A minibinder against a Variovorax H-X9-DG domain protein

The target is a prepilin-type processing-associated H-X9-DG domain-containing protein from Variovorax, possibly just one domain of it. Its site consists mostly of beta strands, bordered by loops and a helix.

Target sequence: MGVELGGRREAIPPCPRGAAAFKSKTVCLESIAGNPAVGILWGLPLNFTRDGANVNFVDGRVQLITFAVSRDQNYQRLKATLAERYGPAHMVETAHVTANSGAVLSSEESTWGGPNVVIALSERSGSIDRSVVIFGYLPLGEKKRRDDARDAKSNASKL

Starting design: MEEVLKLEVTPTNYVTLYRVSDGTLEVVQVLYGAEISFTVPEEEAYEYAEEFDMLLRAVDRLERQ

In silico complex, binder last:
Amino acid sequence: MGVELGGRREAIPPCPRGAAAFKSKTVCLESIAGNPAVGILWGLPLNFTRDGANVNFVDGRVQLITFAVSRDQNYQRLKATLAERYGPAHMVETAHVTANSGAVLSSEESTWGGPNVVIALSERSGSIDRSVVIFGYLPLGEKKRRDDARDAKSNASKL
Amino acid sequence: MEEVLKLEVTPTNYVTLYRVSDGTLEVVQVLYGAEISFTVPEEEAYEYAEEFDMLLRAVDRLERQ
């Protein structure tokens, strides 16, 4: 992905100022003045639409990365890219969402789990035409707990 | 502070919005007891809450397999 979950904020190069940020071809961080817990990432390899991604930091480390794409144009490509990078989703469920018209539509909800990371992809999140992916870094205490459980069990081959 | 919204999946996995001032909410995100908090405009806060709830539900699915 170009950014290490759990990595330090300072390891991410700052973006060029102004409009050049959204044209960046390498990962960079746009800081939000007065708020060290949030920022915008540009230049992500998964960002087909060149929209910025939201990033959250805890204690100066990357905790959460979130971005959205147009469902009808980009969902299948994003899903395929995630499957290529991380393997098939560990869980796939179908949710039902209601459009403003009252129509009930299906939304595919995919989840990948690794020792330190959870990836969630929602086909329709917040609106029927908006797909969202979230990358979450597990806390150190939970990481240790999962590591101990994995060591005790051969299921550690999972992501 | 006034709690505006809470989306709780488990006692250690939840997201809460608190009103800080007119038009500004504090987003408190908790995953496995680890807390992130930050303040943003109110409309953005609801988006952060919904997206984090999506993550919490994904974590819950993995825990139950």
């Amino acid at each position: 992905m170009g950014v290490e979950l759990g990595g330090r904020r300072e390891a991410i190069p700052p973006c060029p100022r102004g409009a050049a940020a959204f044209k960046s071809k390498t990962v960079c961080l746009e800081s939000i003045a007065g708020n060290p817990a949030v920022g915008i990432l540009w230049g992500l390899p998964l960002n087909f639409t060149r929209d910025g991604a939201n990033v959250n930091f805890v204690d100066g480390r990357v905790q959460l990365i979130t971005f959205a794409v147009s469902r009808d144009q980009n969902y299948q490509r994003l899903k395929a890219t995630l499957a290529e990078r991380y393997g098939p989703a560990h869980m796939v469920e179908t949710a039902h969402v209601t459009a403003n018209s009252g129509a009930v539509l299906s939304s595919e909800e995919s989840t990948w789990g690794g020792p330190n990371v959870v990836i969630a992809l929602s086909e329709r999140s917040g609106s029927i035409d908006r797909s969202v992916v979230i990358f979450g870094y597990l806390p150190l205490g939970e990481k240790k707990r999962r590591d101990d459980a994995r060591d005790a069990k051969s299921n550690a081959s999972k992501l | 502070m006034e709690e505006v919204l809470k989306l709780e999946v488990t006692p250690t996995n939840y997201v809460t919005l608190y009103r800080v001032s007119d038009g500004t909410l504090e987003v408190v995100q908790v995953l496995y007891g680890a807390e992130i908090s930050f303040t943003v405009p109110e409309e953005e806060a609801y988006e952060y809450a919904e997206e984090f709830d999506m993550l919490l539900r994904a974590v819950d699915r993995l825990e139950r397999q």

The 65-residue binder meets the target mainly through its fourth strand and its helix. Residues are the binder's unless marked as the target's. All structures are computed, and every outcome comes from comparing predicted interfaces rather than from measurement.

The first candidate carries T39L, L55V and V59S. Thr39 makes a backbone hydrogen bond to target Asn35, Leu55 rests on target Val118, Ile134 and Gly136, and Val59 also meets target Val118. It ranks worse than the starting design. No reliable complex emerges, perhaps because smaller side chains at 55 and 59 cover the hydrophobic patch poorly.

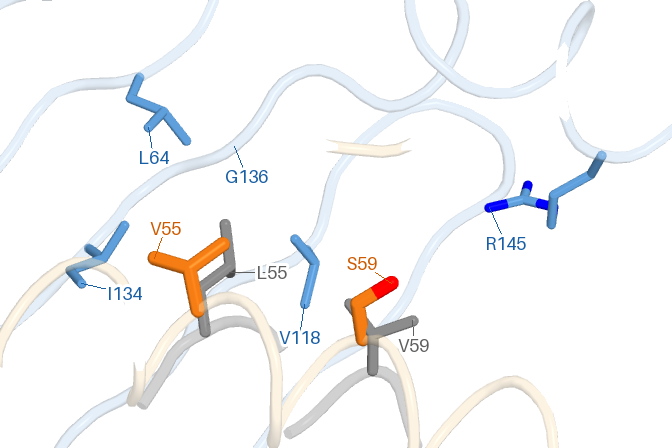
L55V and V59S near target Val118 and Ile134, with old side chains gray, new ones orange and target residues blue. Dashes in these pictures mark polar contacts in a single prediction; a bond that most other predictions lack is treated as absent in the text.

Next come Q29I and E51L. Gln29 grazes target Leu64, while Glu51 lies against target Thr66 and Ile134 and forms a salt bridge with target Arg130. The ranking hardly moves, so the starting design stays. Leu51 keeps the packing without the salt bridge, and Ile29 has no lasting contact. New packing elsewhere may offset the losses.

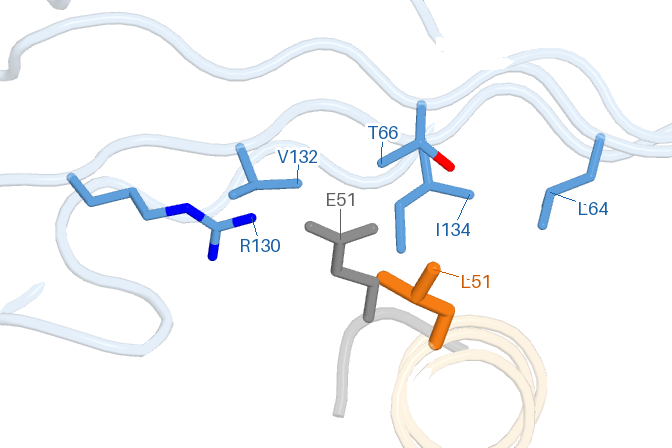
E51L beside target Thr66, Arg130 and Ile134.

F38Y and M54E alter two hydrophobic residues. Phe38 touches target Ala37, Val38 and Asn56, and Met54 lies among target Ala120, Ser122, Val132 and Ile134. This candidate is predicted to bind worse, and its placement is uncertain. Burying a charge at 54 is a plausible cost, though the added hydroxyl at 38 could contribute.

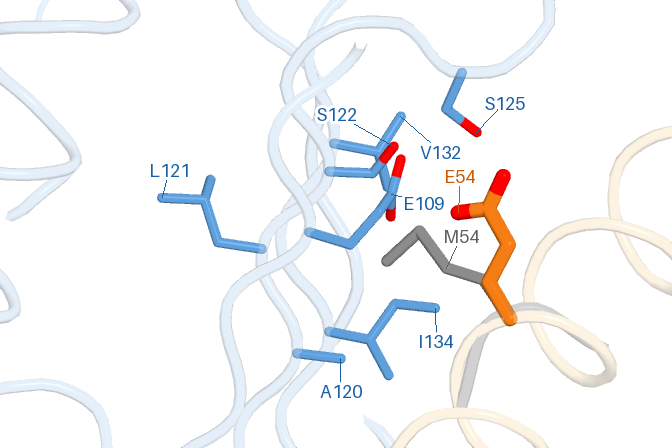
M54E, overlaid on the earlier pose, among target Ala120, Val132 and Ile134.

A34Y and A58Y turn two alanines into tyrosines. Ala34 has no regular partner, whereas Ala58, in the helix, faces target Thr111. The pair ranks worse. There is no dependable structure to inspect, but position 58 may lack room for a ring.

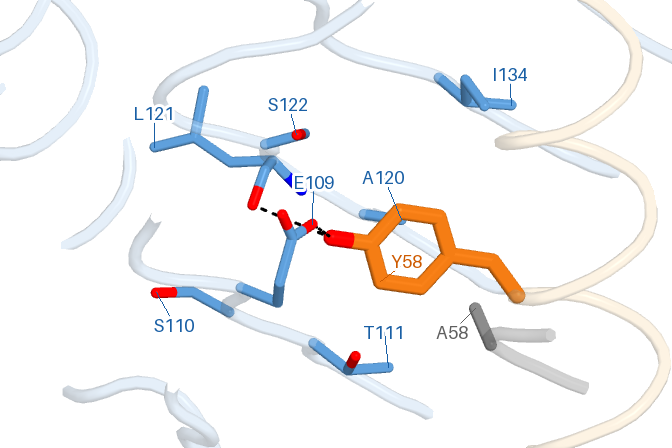
A58Y near target Thr111 and Ala120.

Another candidate combines Y48F and L55F in the helix. Tyr48 only brushes target Asn56, and Leu55 covers the patch around target Val118. The modelled interface improves, making this the best design so far. Phe48 settles against target Val38, Asn54 and Asn56, while Phe55 keeps leucine's partners and adds target Leu64. Glu51 also gains a hydrogen bond to target Asn54. Both rings seem to fit the surface more fully, although their contributions cannot be separated.

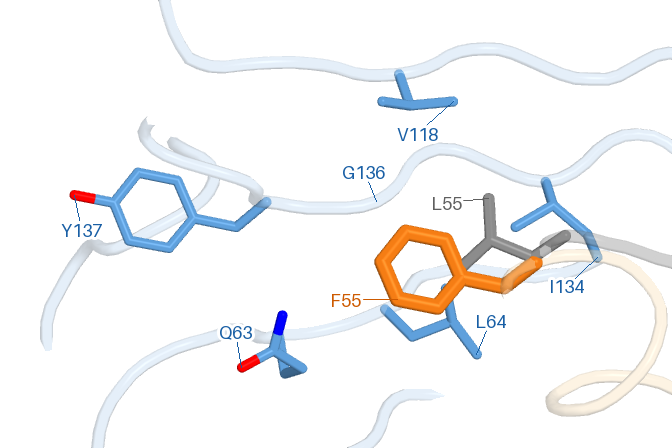
L55F beside target Leu64, Val118, Ile134 and Gly136.

On that background come T16V, Y32N and E51N. Thr16 has no stable target contact, the loop residue Tyr32 skims target Leu138, and Glu51 bonds to target Asn54 while touching target Thr66. Predicted binding is far worse, with no clear placement. Glu51 is the most engaged of the three, so shortening and neutralizing it is a suspect, though leucine was tolerated there in the earlier background.

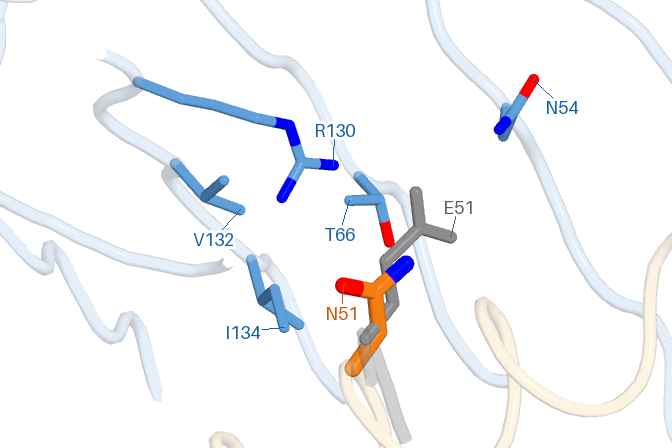
E51N near target Asn54 and Thr66.

F48N is paired with E63R. Phe48 lies against target Val38, Asn54 and Asn56, and Glu63, near the helix end, has no consistent partner. The candidate ranks far worse and cannot be positioned reliably. A small amide probably fails to replace the ring's packing, and the charge reversal may also matter.

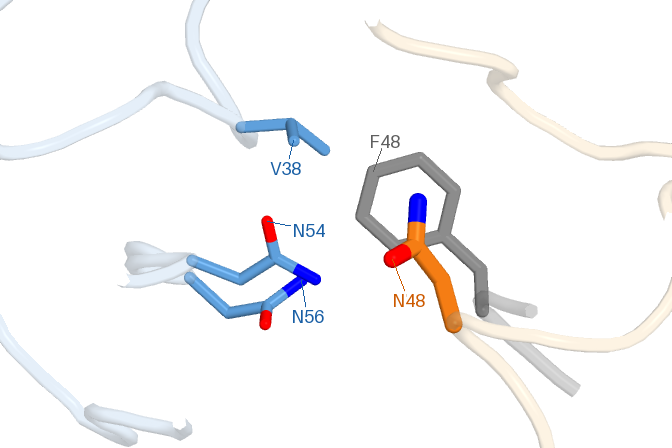
F48N beside target Val38, Asn54 and Asn56.

Now consider N13S, T39E and V59W. Asn13 makes no sustained contact, Thr39 bonds through the backbone to target Asn35, and Val59 only just reaches target Val118 and Leu138. The candidate is predicted to bind better, and all three mutations are carried forward. Trp59 spreads across target Asn116, Val117, Val118 and Leu138, Glu39 keeps the backbone bond, and Ser13 stays unengaged. Gln29 gains a hydrogen bond to target Asn56, and Glu63 a salt bridge to target Arg146. The broad indole ring offers a plausible explanation, but it is not tested alone.

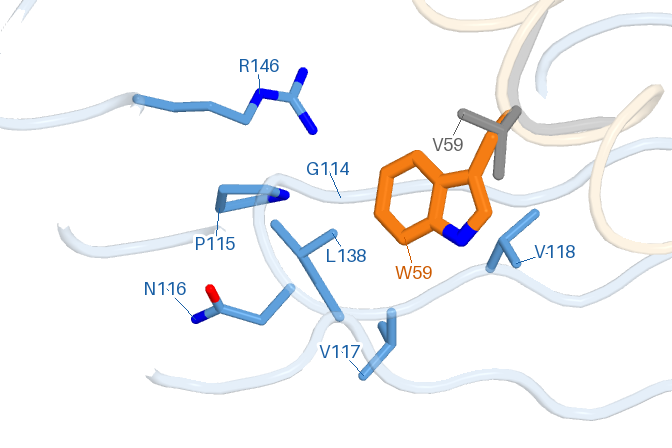
V59W near target Asn116, Val117, Val118 and Leu138.

L5E, I36S and E63D follow. Leu5 has no regular target partner, Ile36 in the fourth strand touches target Val58, and Glu63 pairs with target Arg146. The modelled interface is about as good as before, and the mutations are not kept. The binder shifts, with Ser36 still on target Val58 and Asp63 pairing with target Arg150. One salt bridge may substitute for the other.

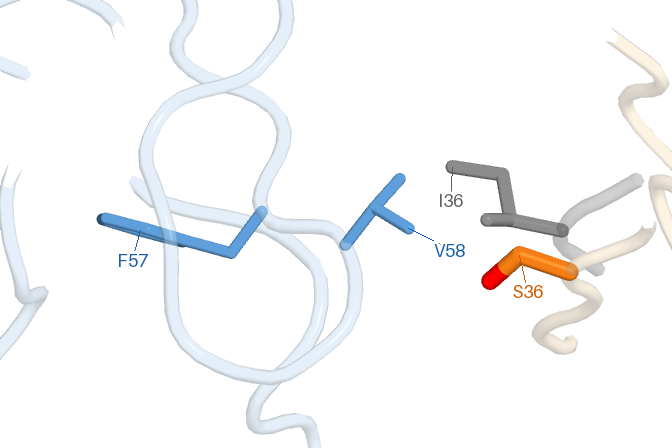
I36S beside target Phe57 and Val58.

Q29M and W59V replace the glutamine bonded to target Asn56 and the tryptophan lying over target Val118 and its neighbours. The modelled interface deteriorates. In a shifted pose, Met29 lacks the hydrogen bond, and Val59 reaches only target Val118 and Leu138. Either loss could account for the decline.

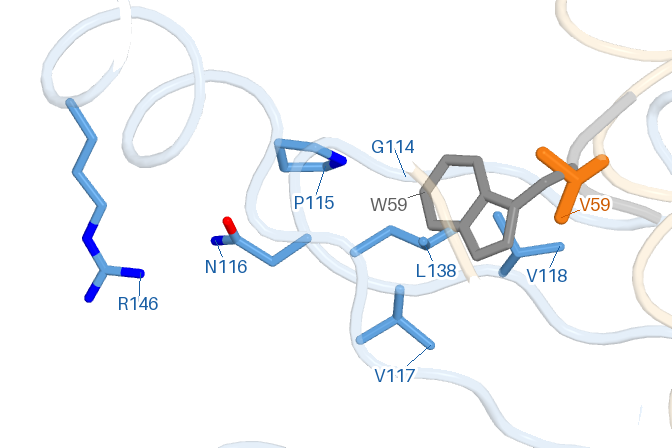
W59V near target Asn116, Val117, Val118 and Leu138.

M54N and W59M act on the helix, where Met54 nestles among target Ala120, Leu121, Ser122, Val132 and Ile134, and Trp59 spans target Asn116 to Val118 and Leu138. The result ranks far worse. No trustworthy complex forms in the prediction. As with glutamate earlier, a polar group at 54 probably suits this largely nonpolar patch badly, and methionine offers less surface at 59.

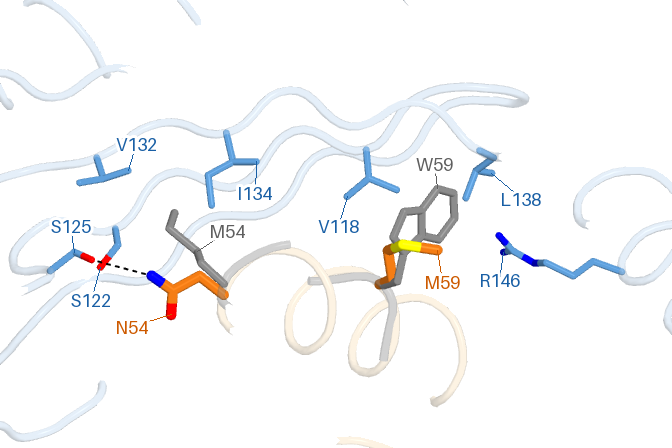
W59M and M54N near target Val118, Val132, Ile134 and Leu138.

Y32N and E63D change two neighbours of target Arg146. Tyr32 leans on it and on target Leu138, and Glu63 pairs with its charge. Binding is predicted to be worse. Asn32 merely grazes target Arg145, and Asp63 finds no lasting partner, so releasing target Arg146 from both sides may be the cost.

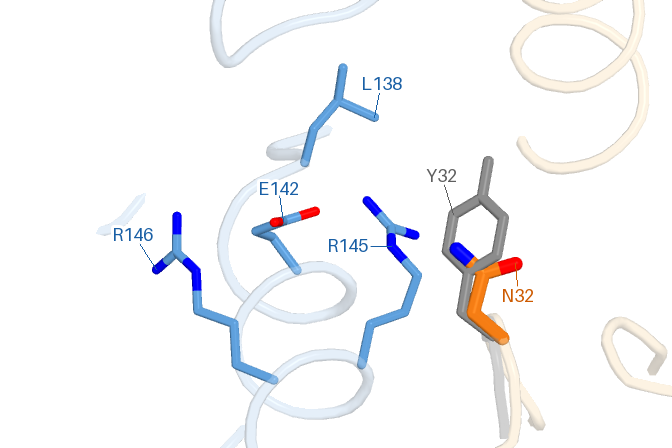
Y32N near target Leu138, Arg145 and Arg146.

Y32N is also tried with I36S, replacing the same tyrosine and the isoleucine on target Val58. This combination ranks better and becomes the best design so far. Asn32 lightly contacts target Glu142 and Arg145, and Ser36 stays on target Val58. Elsewhere Val40, Phe55 and Leu62 gain contacts with target Val38, Leu138 and Met91 respectively, while Phe48 loses some packing. Each mutation appeared earlier in candidates that brought no gain, and their own contacts do not explain this one.

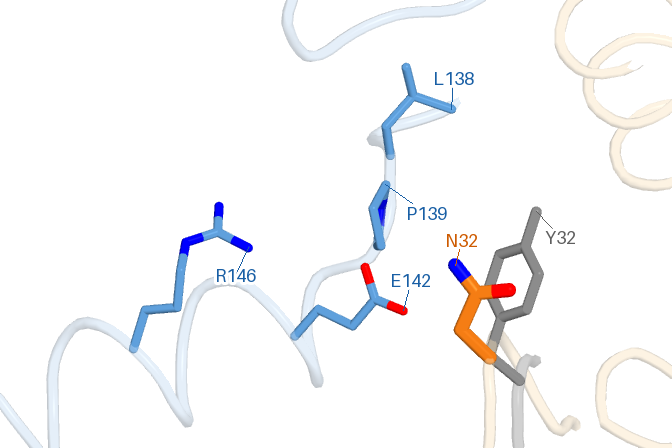
Y32N near target Leu138, Glu142 and Arg146.

From there, E47I and E51D alter two helix glutamates that both hydrogen-bond to target Asn54. The modelled interface deteriorates sharply. Ile47 only skims target Asn54 and Arg130, and Asp51 keeps just the contact with target Thr66. Losing both bonds is the likely cause, since isoleucine has no polar side chain and aspartate may be too short.

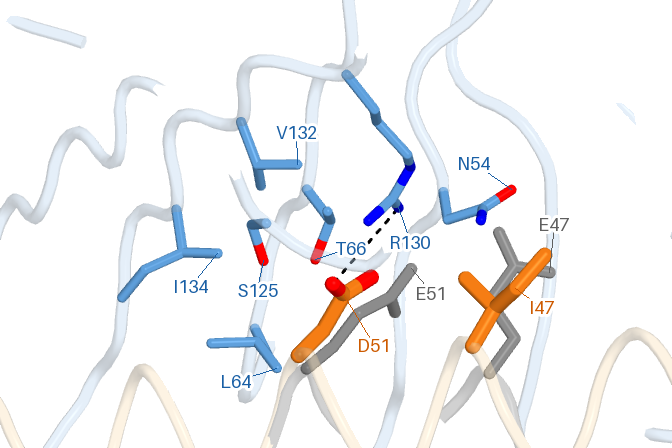
E51D and E47I near target Asn54, Thr66 and Arg130.

F52W comes with L62R. Phe52 has a glancing contact with target Leu64, and Leu62 sits against target Met91, Thr111 and Val118. This candidate is predicted to bind far worse. Trp52 meets target Gln63 and Leu64, while Arg62 moves to target Gly113 and bonds to the backbone of target Gly114. These new contacts apparently do not repay the loss of leucine's hydrophobic fit.

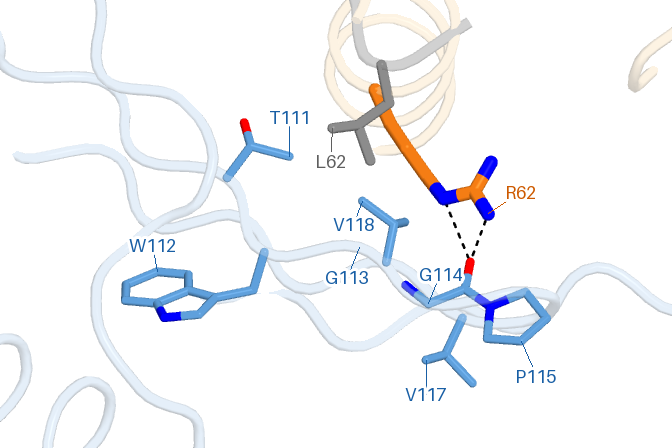
L62R near target Thr111, Gly113 and Gly114.

Q29M, E51Q and L62Q replace the residues bonded to target Asn56 and Asn54 and the leucine beside target Met91. The candidate ranks far worse, leaving no well-defined complex. A polar residue at 62 again accompanies a large decline, although disturbed hydrogen bonding could share the blame.

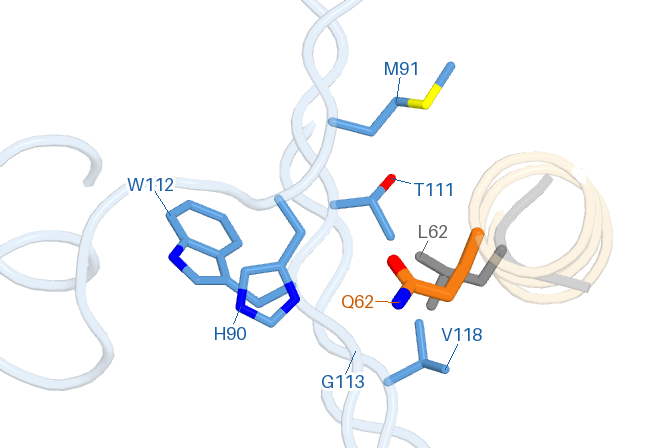
L62Q near target Met91, Thr111 and Val118.

The best design overall carries N13S, Y32N, I36S, T39E, Y48F, L55F and V59W. It ranks far better than the start, and its interface is predicted with confidence.

Final design: MEEVLKLEVTPTSYVTLYRVSDGTLEVVQVLNGAESSFEVPEEEAYEFAEEFDMFLRAWDRLERQ

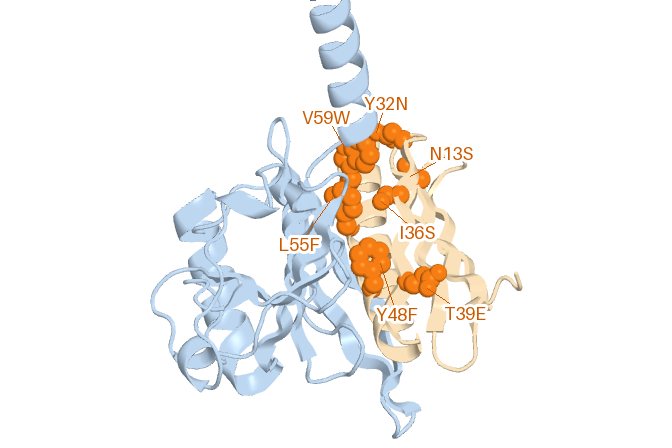
The final complex, with the target pale blue, the binder pale orange and side chains that differ from the start as orange spheres.

The predictions favor a helix that lays hydrophobic side chains across the target's strands: Met54 near target Val132 and Ile134, the aromatic Phe55 and Trp59 around target Val118 and Leu138, Leu62 by target Met91, and Phe48 against target Asn56. Polar contacts flank this core, with Glu47 and Glu51 reaching target Asn54, Gln29 reaching target Asn56, and Arg61 pairing with target Glu93. The fourth strand adds Phe38 and Val40 on target Val38 and a backbone bond from position 39 to target Asn35. Small polar residues at 32 and 36 are favored as a pair, with Glu63 retained.

Because the mutations come in groups, the cautions are inferences. The predictions argue against polar or charged residues at 48, 54 and 62, smaller side chains at 55 and 59, a bulky ring at 58, and giving up both hydrogen bonds to target Asn54.